Side-chain preferences of a nanobody modelled against a Lacal_2735 family protein

An exposed phenylalanine, with small alanines beside it, marked the helical binding site on the target, a Lacal_2735 family protein from Nonlabens. The same surface carried a cysteine, a tyrosine and several charged side chains. All structures were computed, and every verdict came from a predicted interface score, with no affinity measured.

Target sequence: MDSGKEIERVKKQIEIKEKHYTQLISKAFKVAPKDRKWSERLCSIAKELKNEIQQLRIKMEQYQEV

Starting nanobody: QVQLVESGGGLVQAGGSLRLSCAASGYNIENLPVGWFRQAPGKEREGVAAMDFGLRFLLYADSVKGRFTISRDKGKNTVYLQMDSLKPEDTATYYCAAFGFRGRGAVHLQWGQGTQVTVSS

Predicted structure:
Amino acid sequence: MDSGKEIERVKKQIEIKEKHYTQLISKAFKVAPKDRKWSERLCSIAKELKNEIQQLRIKMEQYQEV
Amino acid sequence: QVQLVESGGGLVQAGGSLRLSCAASGYNIENLPVGWFRQAPGKEREGVAAMDFGLRFLLYADSVKGRFTISRDKGKNTVYLQMDSLKPEDTATYYCAAFGFRGRGAVHLQWGQGTQVTVSS
């Protein structure tokens, strides 16, 4: 398996997760004035997704170094 | 403990500009989402702009796109809202809000106290 194919696959995963992150944060900010606990829960889910995105970006950088 | 203090509000003529500041303590503004909200009298508080610098995420309400810019100064741990081409409809109390993480607990939403922006026609 070459690095180019793996980089492209990881890039697609990042794009999908970034879209989901955008939806979660947009919703969290929309509900924040009305329902603090729901907003905090949405942001907690988004934070885990952000961690996943950051790990995928690190993985992609490692492939590019090879 | 996250604490947020807004400043920079005031009275300005329609078409004018104003820059709001939100100084954060106990929170690094790069780590979690931060945003600006506003509340006009008799209306619900609404989101205006949000950012998460670590992901290069920016979000604007449609009503302010092209006129407002959210930004940050990492050295001062401060978030800004540059407001240009102001309209009377922008009159509101403006709040910053941030999600923080303390200890082993869940994400915590913190609000500032608000700063008044009044746009006269």

Residues were numbered sequentially along each chain, without an antibody scheme. In the starting model, binder Pro33, Phe37, Ala50 and Phe99 surrounded that phenylalanine, target Phe29, while CDR2 faced target Tyr21 and Lys50. Each variant was made from and compared with the best design so far, termed the template.

The variant p.Phe57Leu/p.Phe99Leu/p.Ala106Asn was predicted to bind worse than the starting design. In CDR3, Phe99 had lain against target Phe29, Ser39, Glu40 and Cys43, whereas leucine reached only Phe29 and Cys43. Leu57 in CDR2 lost target Ile25, and binder position 106 made no lasting contact. The smaller side chains probably filled the interface less completely.

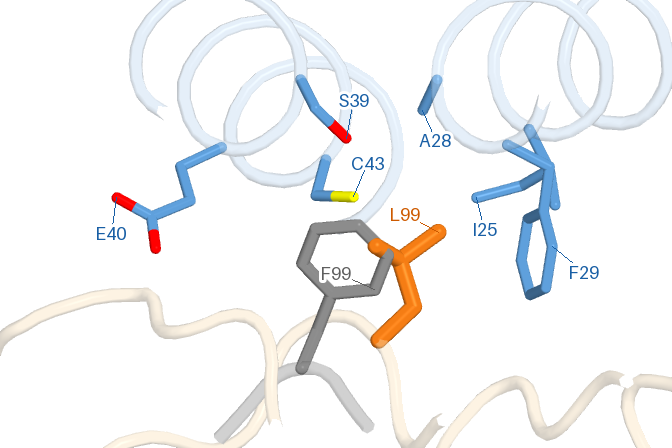
The p.Phe99Leu substitution, with the old side chain in gray, the new in orange, and target residues including Phe29, Ser39, Glu40 and Cys43 in blue. The close-ups each come from a single predicted structure, whose polar contacts are dashed; the discussion ignores those that don't recur across predictions.

For p.Phe57Met/p.Phe99Arg/p.Leu109Thr, the predicted effect was strongly negative, and no reliable binding mode emerged. Arginine would have brought a charge into the packing around target Phe29. Threonine probably could not match the reach of Leu109, a CDR3 residue that had rested on target Ala32, Arg36 and Glu40.

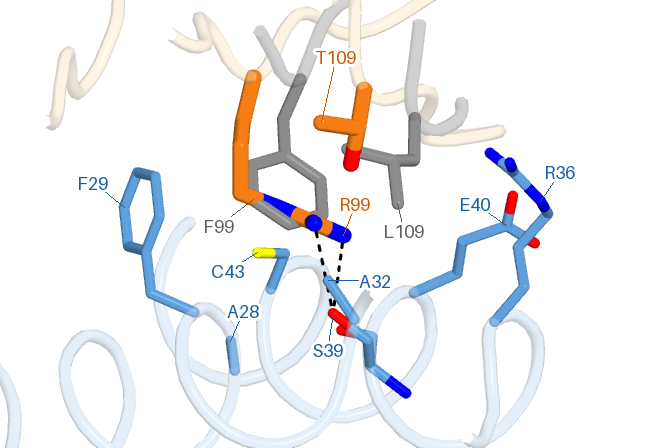
Binder p.Phe99Arg/p.Leu109Thr beside target Phe29, Ala32, Arg36 and Glu40.

The combination p.Gly35Phe/p.Ala50Ile/p.Leu109Gln was inferior by the score. Phe35 in CDR1 met target Phe29, but binder Pro33 lost that ring and binder position 50 switched from it to target Ile25, suggesting crowding. In CDR3, Gln109 exchanged the leucine's packing and its backbone hydrogen bond to target Glu40 for a hydrogen bond to target Ser39.

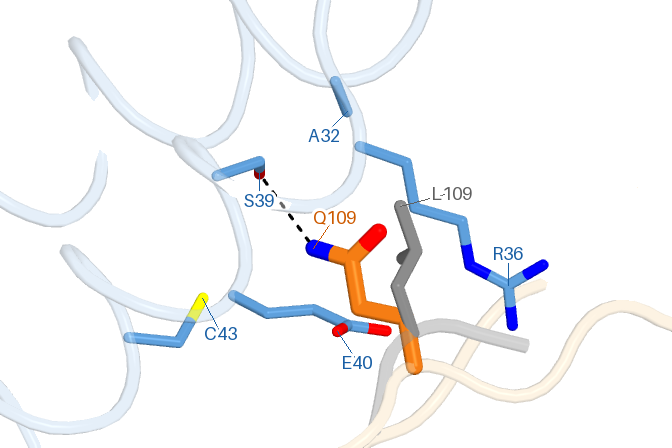
Binder p.Leu109Gln with target Ala32, Arg36, Ser39 and Glu40.

Together, p.Asn31Asp/p.Asp52Asn/p.Gly54Arg were predicted to destabilize the complex severely, leaving its geometry uncertain. Asp52 in CDR2 had formed a hydrogen bond to target Tyr21 and a salt bridge to target Lys50, which also bonded to the backbone of Asn31 in CDR1. Neutralizing the binder's Asp52 and adding a nearby arginine plausibly made CDR2 a poor partner for the lysine.

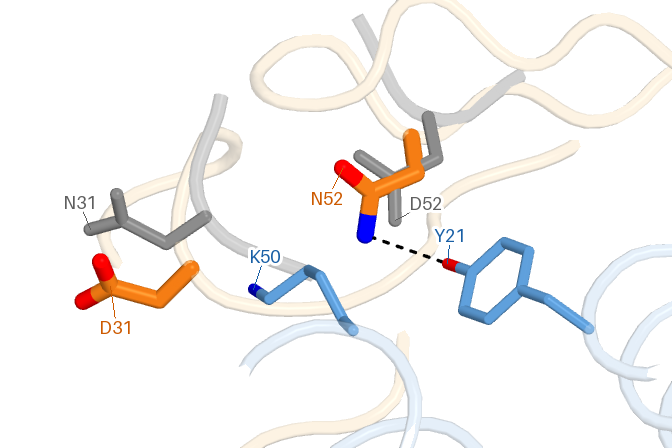
Binder p.Asn31Asp/p.Asp52Asn with target Tyr21 and Lys50.

On its own, p.Leu55Gly left predicted binding about the same and was not retained. This CDR2 position gave up packing on target Tyr21, Lys50 and Ile53. In possible compensation, neighbouring binder Arg56 gained a salt bridge to target Glu18, although it also approached the like charge of target Arg57.

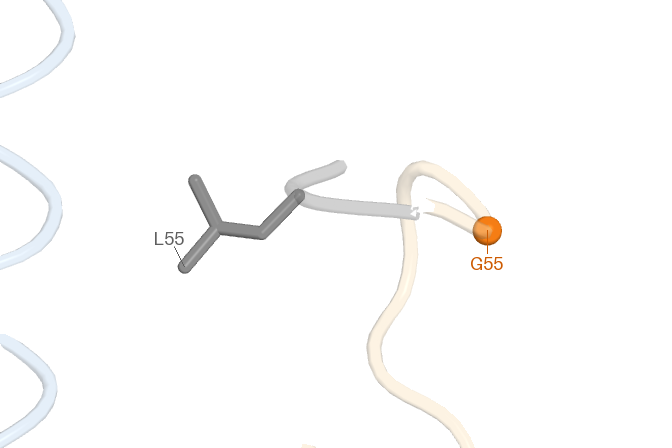
The p.Leu55Gly site, with the old binder overlaid on the new pose.

The substitution p.Gly100Leu was predicted to stabilize the complex, and this variant became the template. Neither residue at this CDR3 position held a steady contact with the target. Nearby, however, binder Phe99 gained target Ala28, binder Phe101 reached target Cys43 as binder Pro33 left it, and the backbone of binder Gly105 bonded to target Ser44. Replacing a flexible glycine may have settled the loop into a more complementary shape.

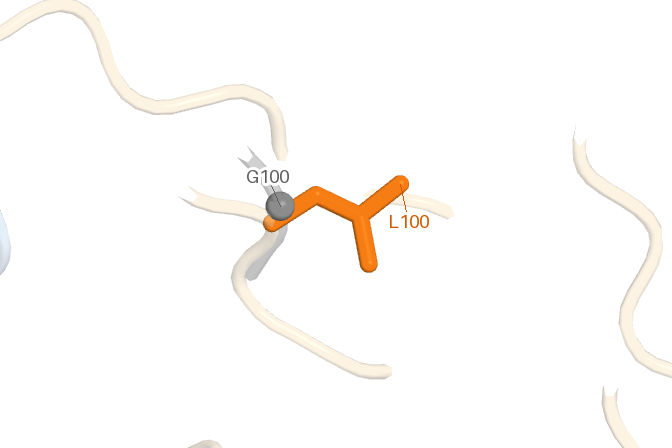
A close view of p.Gly100Leu in the binder.

Against this template, p.Phe53Asp/p.Phe99Leu/p.Ala106Asn was predicted to bind far worse and could not be placed with confidence. Binder positions 53 and 106 had lacked stable contacts, so suspicion fell on the loss of binder Phe99, whose ring had spanned target Ala28, Phe29, Ser39, Glu40 and Cys43.

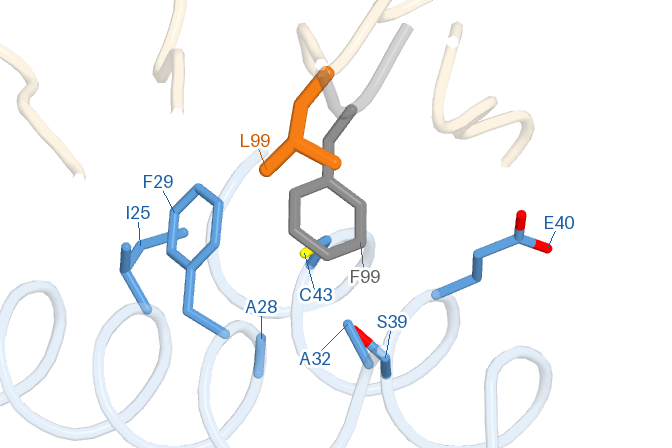
Binder p.Phe99Leu among target Ala28, Phe29, Ser39, Glu40 and Cys43.

A large negative predicted effect accompanied p.Asn31Leu/p.Val107Leu/p.Leu109Val, and the model offered no dependable contacts. In the template, binder Val107 had fitted against target Glu40, Cys43 and Ser44, and binder Leu109 against target Ala32, Arg36 and Glu40. Both positions remained aliphatic, so their shape may have mattered, although the loss of a polar side chain in CDR1 could also have contributed.

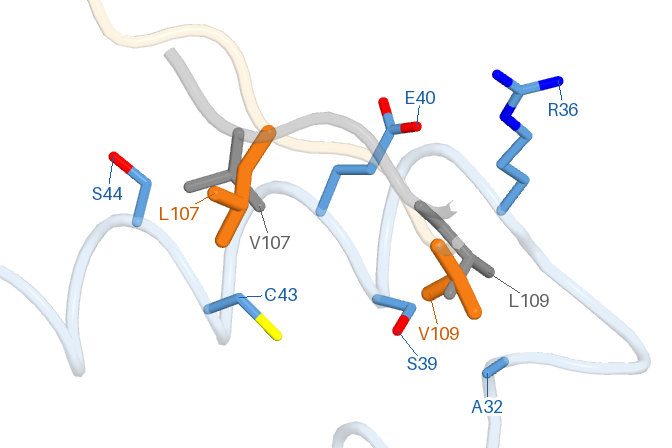
Binder p.Val107Leu/p.Leu109Val facing target Ala32, Arg36, Glu40 and Ser44.

The variant p.Gly54Asp/p.Phe57Leu/p.Arg104Gly was superior by the score, and all three substitutions were carried forward. In CDR2, Asp54 added packing and a salt bridge with target Lys50, while Leu57 kept target Thr22 and Ile25 and also reached Tyr21. Position 104 in CDR3 had no steady partner before or after. Charge pairing with the lysine was a plausible source of the gain, but it was not isolated.

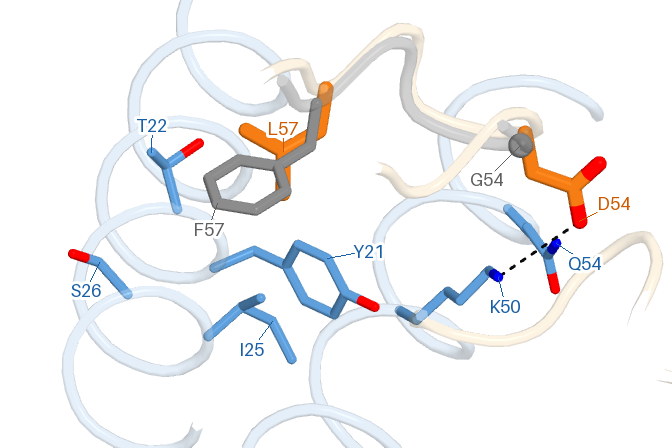
Binder p.Gly54Asp/p.Phe57Leu with target Tyr21, Thr22, Ile25 and Lys50.

Introduced alone, p.Phe99Leu was predicted to destabilize the complex greatly. No trustworthy arrangement remained once the ring lying on target Ala28, Phe29, Ser39 and Cys43 was removed. Because leucine is also hydrophobic, the result suggested that the site depended on the size and flat face of phenylalanine.

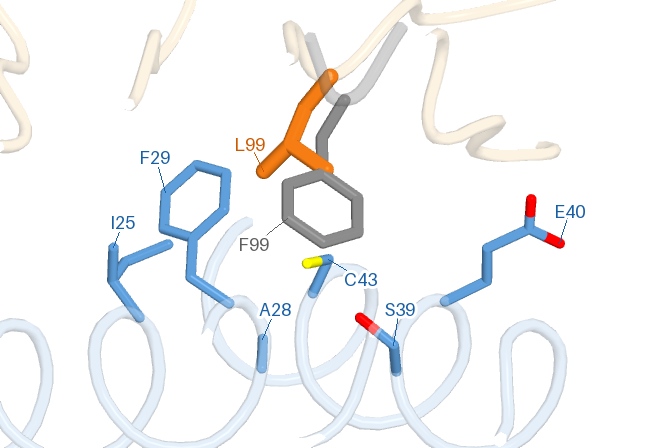
The p.Phe99Leu substitution near target Ala28, Phe29, Ser39 and Cys43.

With p.Ile29Leu/p.Arg56Trp/p.His108Asp, the nanobody was predicted to bind worse. Neither Leu29 in CDR1 nor Trp56 in CDR2 engaged the target. In CDR3, where histidine had only grazed target Glu40, Asp108 formed a salt bridge with target Arg36 but lay near the glutamate's negative charge. That repulsion, or a tryptophan without a partner, may have outweighed the new pairing.

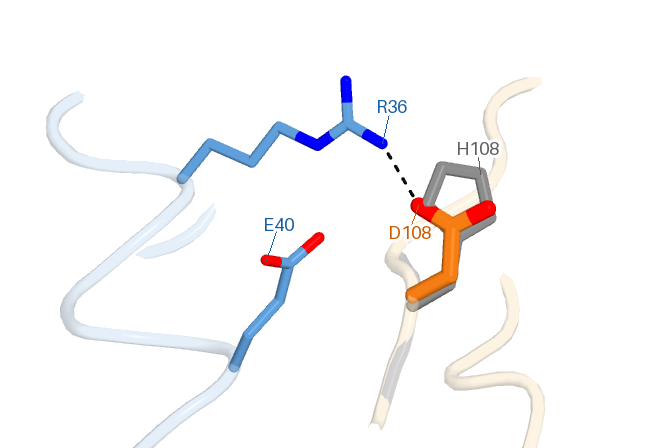
Binder p.His108Asp with target Arg36 and Glu40.

The predicted effect of p.Leu55Gly/p.Arg56Trp/p.His108Asp was positive, making this variant the template. Binder Asp108 had the same mixed surroundings, but binder Trp56 now lay against target Glu18 and Tyr21, and binder Phe53 gained target Lys47. Losses included the packing of binder Leu55 and the backbone bond from binder Asn31 to target Lys50. Glycine at position 55, neutral when tried alone, probably gave the tryptophan the room or backbone freedom to reach the helix, although this variant also differed from the preceding one in keeping binder Ile29.

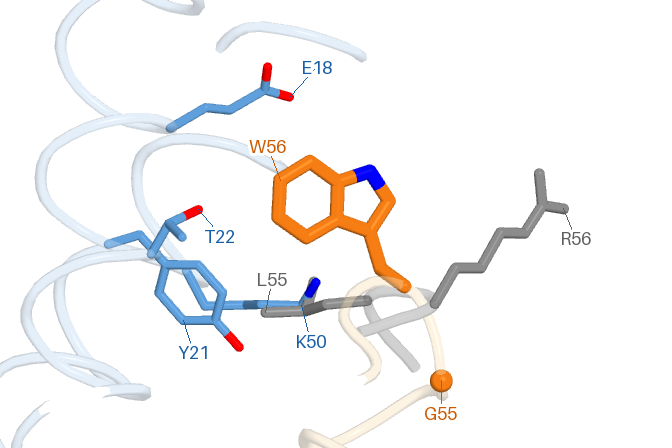
Binder p.Leu55Gly/p.Arg56Trp near target Glu18, Tyr21 and Lys50, with the old binder overlaid on the new pose.

In this background, p.Phe99Leu was far inferior by the score. Leucine retained target Ala28 and Phe29 but lost Ser39, Glu40 and Cys43, and the nanobody shifted. Its framework residue Phe37 left target Ala32 and Pro33, and the salt bridge between binder Glu44 and target Lys34 broke. The ring at position 99 thus appeared to hold even the framework in register.

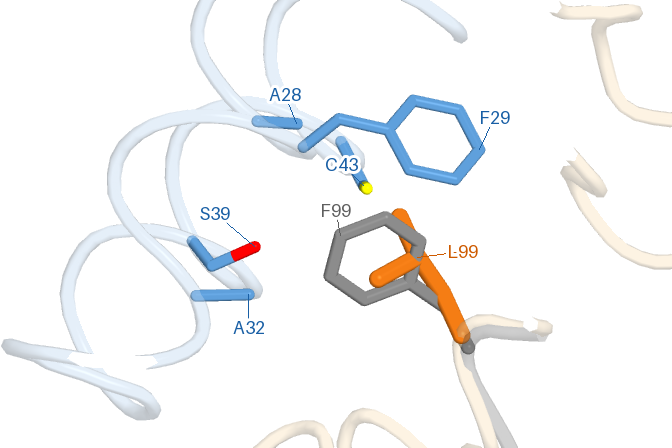
Binder p.Phe99Leu near target Ala28, Phe29, Ser39 and Cys43, with the old binder superimposed on the new pose.

Much worse binding was predicted for p.Val34Leu/p.Gly35Pro/p.Phe99Ile, which yielded no convincing complex. Branched isoleucine probably could not reproduce the aromatic packing of binder Phe99. The two CDR1 positions had only brushed target Phe29, but proline might also have distorted the backbone there.

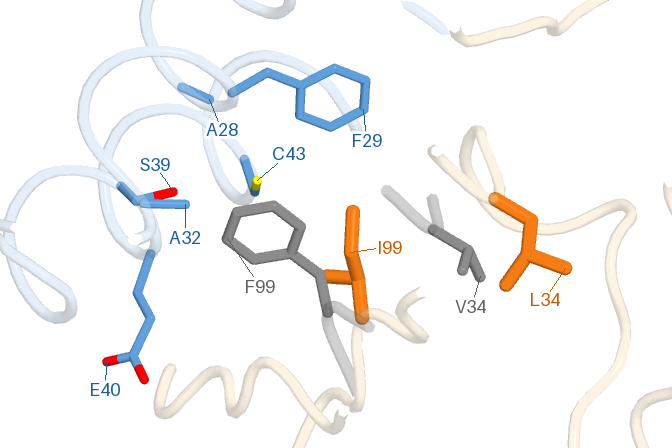
Binder p.Val34Leu/p.Phe99Ile with target Ala28, Phe29, Ser39 and Cys43.

The set p.Asp52Thr/p.Phe53Val/p.Leu59Arg was predicted to destabilize the complex markedly. Binder Thr52 touched target Tyr21 and Ile25 but lacked the aspartate's hydrogen bond to Tyr21 and salt bridge to Lys50. Binder Val53 lost target Tyr21 and Lys47, and binder Arg59 merely skimmed target Ser26, where leucine had covered both Ile25 and Ser26. CDR2 therefore lost polar and nonpolar contacts at once.

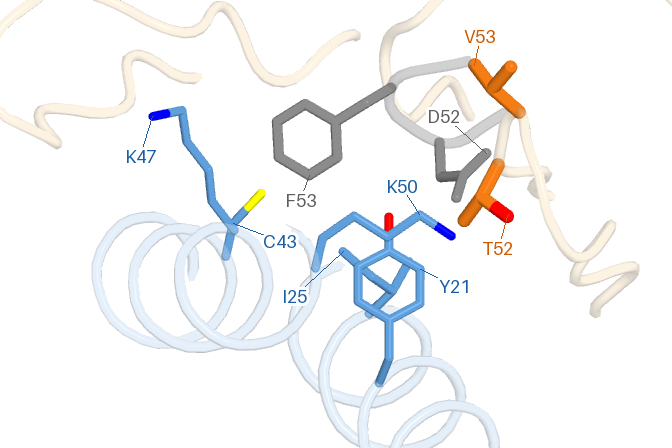
Binder p.Asp52Thr/p.Phe53Val beside target Tyr21, Ile25, Lys47 and Lys50.

For p.Phe53His/p.Asp54Ala/p.Phe101Gly, the predicted effect was large and negative. Binder His53 formed a hydrogen bond with target Lys50, but alanine at binder position 54 removed a salt bridge to the same lysine. In CDR3, Gly101 gave up nearly all the packing on target Cys43, Ser44 and Lys47. The new bond apparently could not offset these losses.

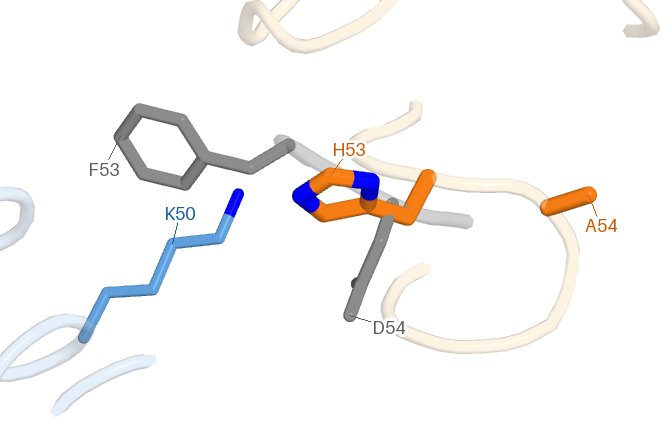
Binder p.Phe53His/p.Asp54Ala with target Lys50, the old binder being overlaid on the new pose.

By the score, p.Phe53Tyr/p.Asp54Glu/p.Leu57Tyr was greatly inferior. Binder Glu54 kept the negative charge but no longer paired with target Lys50, hinting that side-chain length mattered. Binder Tyr53 moved from target Tyr21 and Lys47 onto that lysine and may have displaced the acid. Binder Tyr57 added a hydrogen bond to target Ser26, while binder Leu59 lost target Ile25.

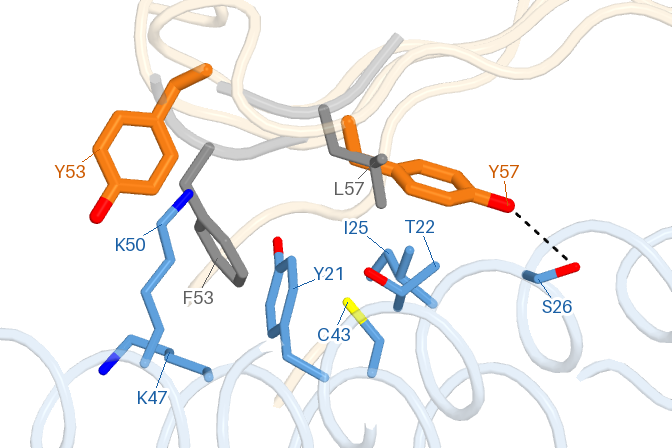
Binder p.Phe53Tyr/p.Leu57Tyr with target Tyr21, Ser26, Lys47 and Lys50.

The predicted effect of p.Phe101Leu was essentially neutral, and the template was kept. Leucine maintained contact with target Lys47 but not Cys43 or Ser44, while binder Val107 picked up the cysteine. Overlapping coverage within CDR3 may explain why this ring was dispensable.

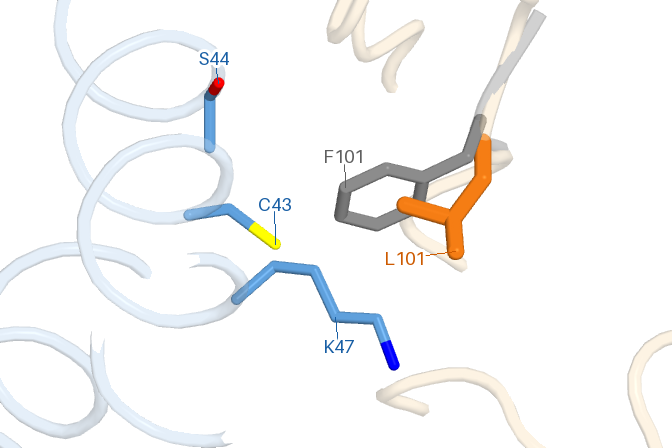
Binder p.Phe101Leu facing target Cys43, Ser44 and Lys47.

The variant p.Asp52Ala/p.Phe53Gly/p.Gly105Phe was predicted to bind worse. Binder Ala52 touched target Ile25 instead of bonding to Tyr21 and Lys50, and binder Gly53 replaced aromatic packing with a backbone hydrogen bond to target Tyr21. In CDR3, Phe105 kept the backbone bond to target Ser44 and reached target Glu48, while the Gly104 backbone bonded to target Lys47. These additions may have softened the CDR2 losses.

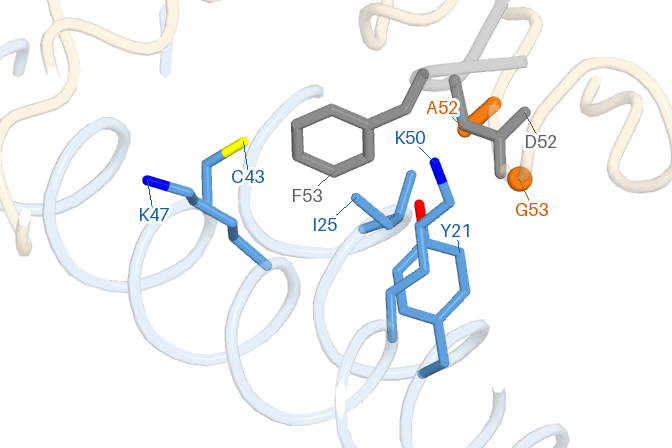
Binder p.Asp52Ala/p.Phe53Gly with target Tyr21, Ile25, Lys47 and Lys50.

The best design overall carried p.Gly54Asp/p.Leu55Gly/p.Arg56Trp/p.Phe57Leu/p.Gly100Leu/p.Arg104Gly/p.His108Asp. It was predicted to bind far better than the starting nanobody, with a confidently modelled interface.

Final sequence: QVQLVESGGGLVQAGGSLRLSCAASGYNIENLPVGWFRQAPGKEREGVAAMDFDGWLLLYADSVKGRFTISRDKGKNTVYLQMDSLKPEDTATYYCAAFLFRGGGAVDLQWGQGTQVTVSS

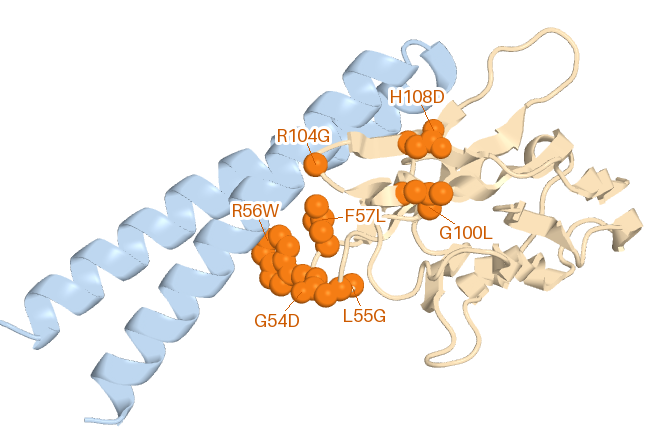
The final complex, with the target in pale blue, the binder in pale orange and the substituted side chains as orange spheres.

Above all, the predictions favored phenylalanine at binder position 99, bridging target Phe29 and Cys43. Binder Phe37, Leu109 and Trp111 extended this hydrophobic patch toward target Ala32, and every variant that replaced Leu109 fared worse, though none changed it alone. Leucine was preferred to glycine at binder position 100, apparently for loop shape, while position 101 accepted either phenylalanine or leucine.

In CDR2, the predictions favored aspartates at positions 52 and 54 facing target Lys50, with binder Phe53 and Trp56 against target Tyr21, a glycine preceding the tryptophan, and leucines at 57 and 59 over target Ile25. These preferences rested on combined substitutions and were less certain individually. The predictions argued against aliphatic or charged residues at binder position 99 and, more tentatively, against extra bulk around target Phe29 and against removing or lengthening the acids paired with target Lys50.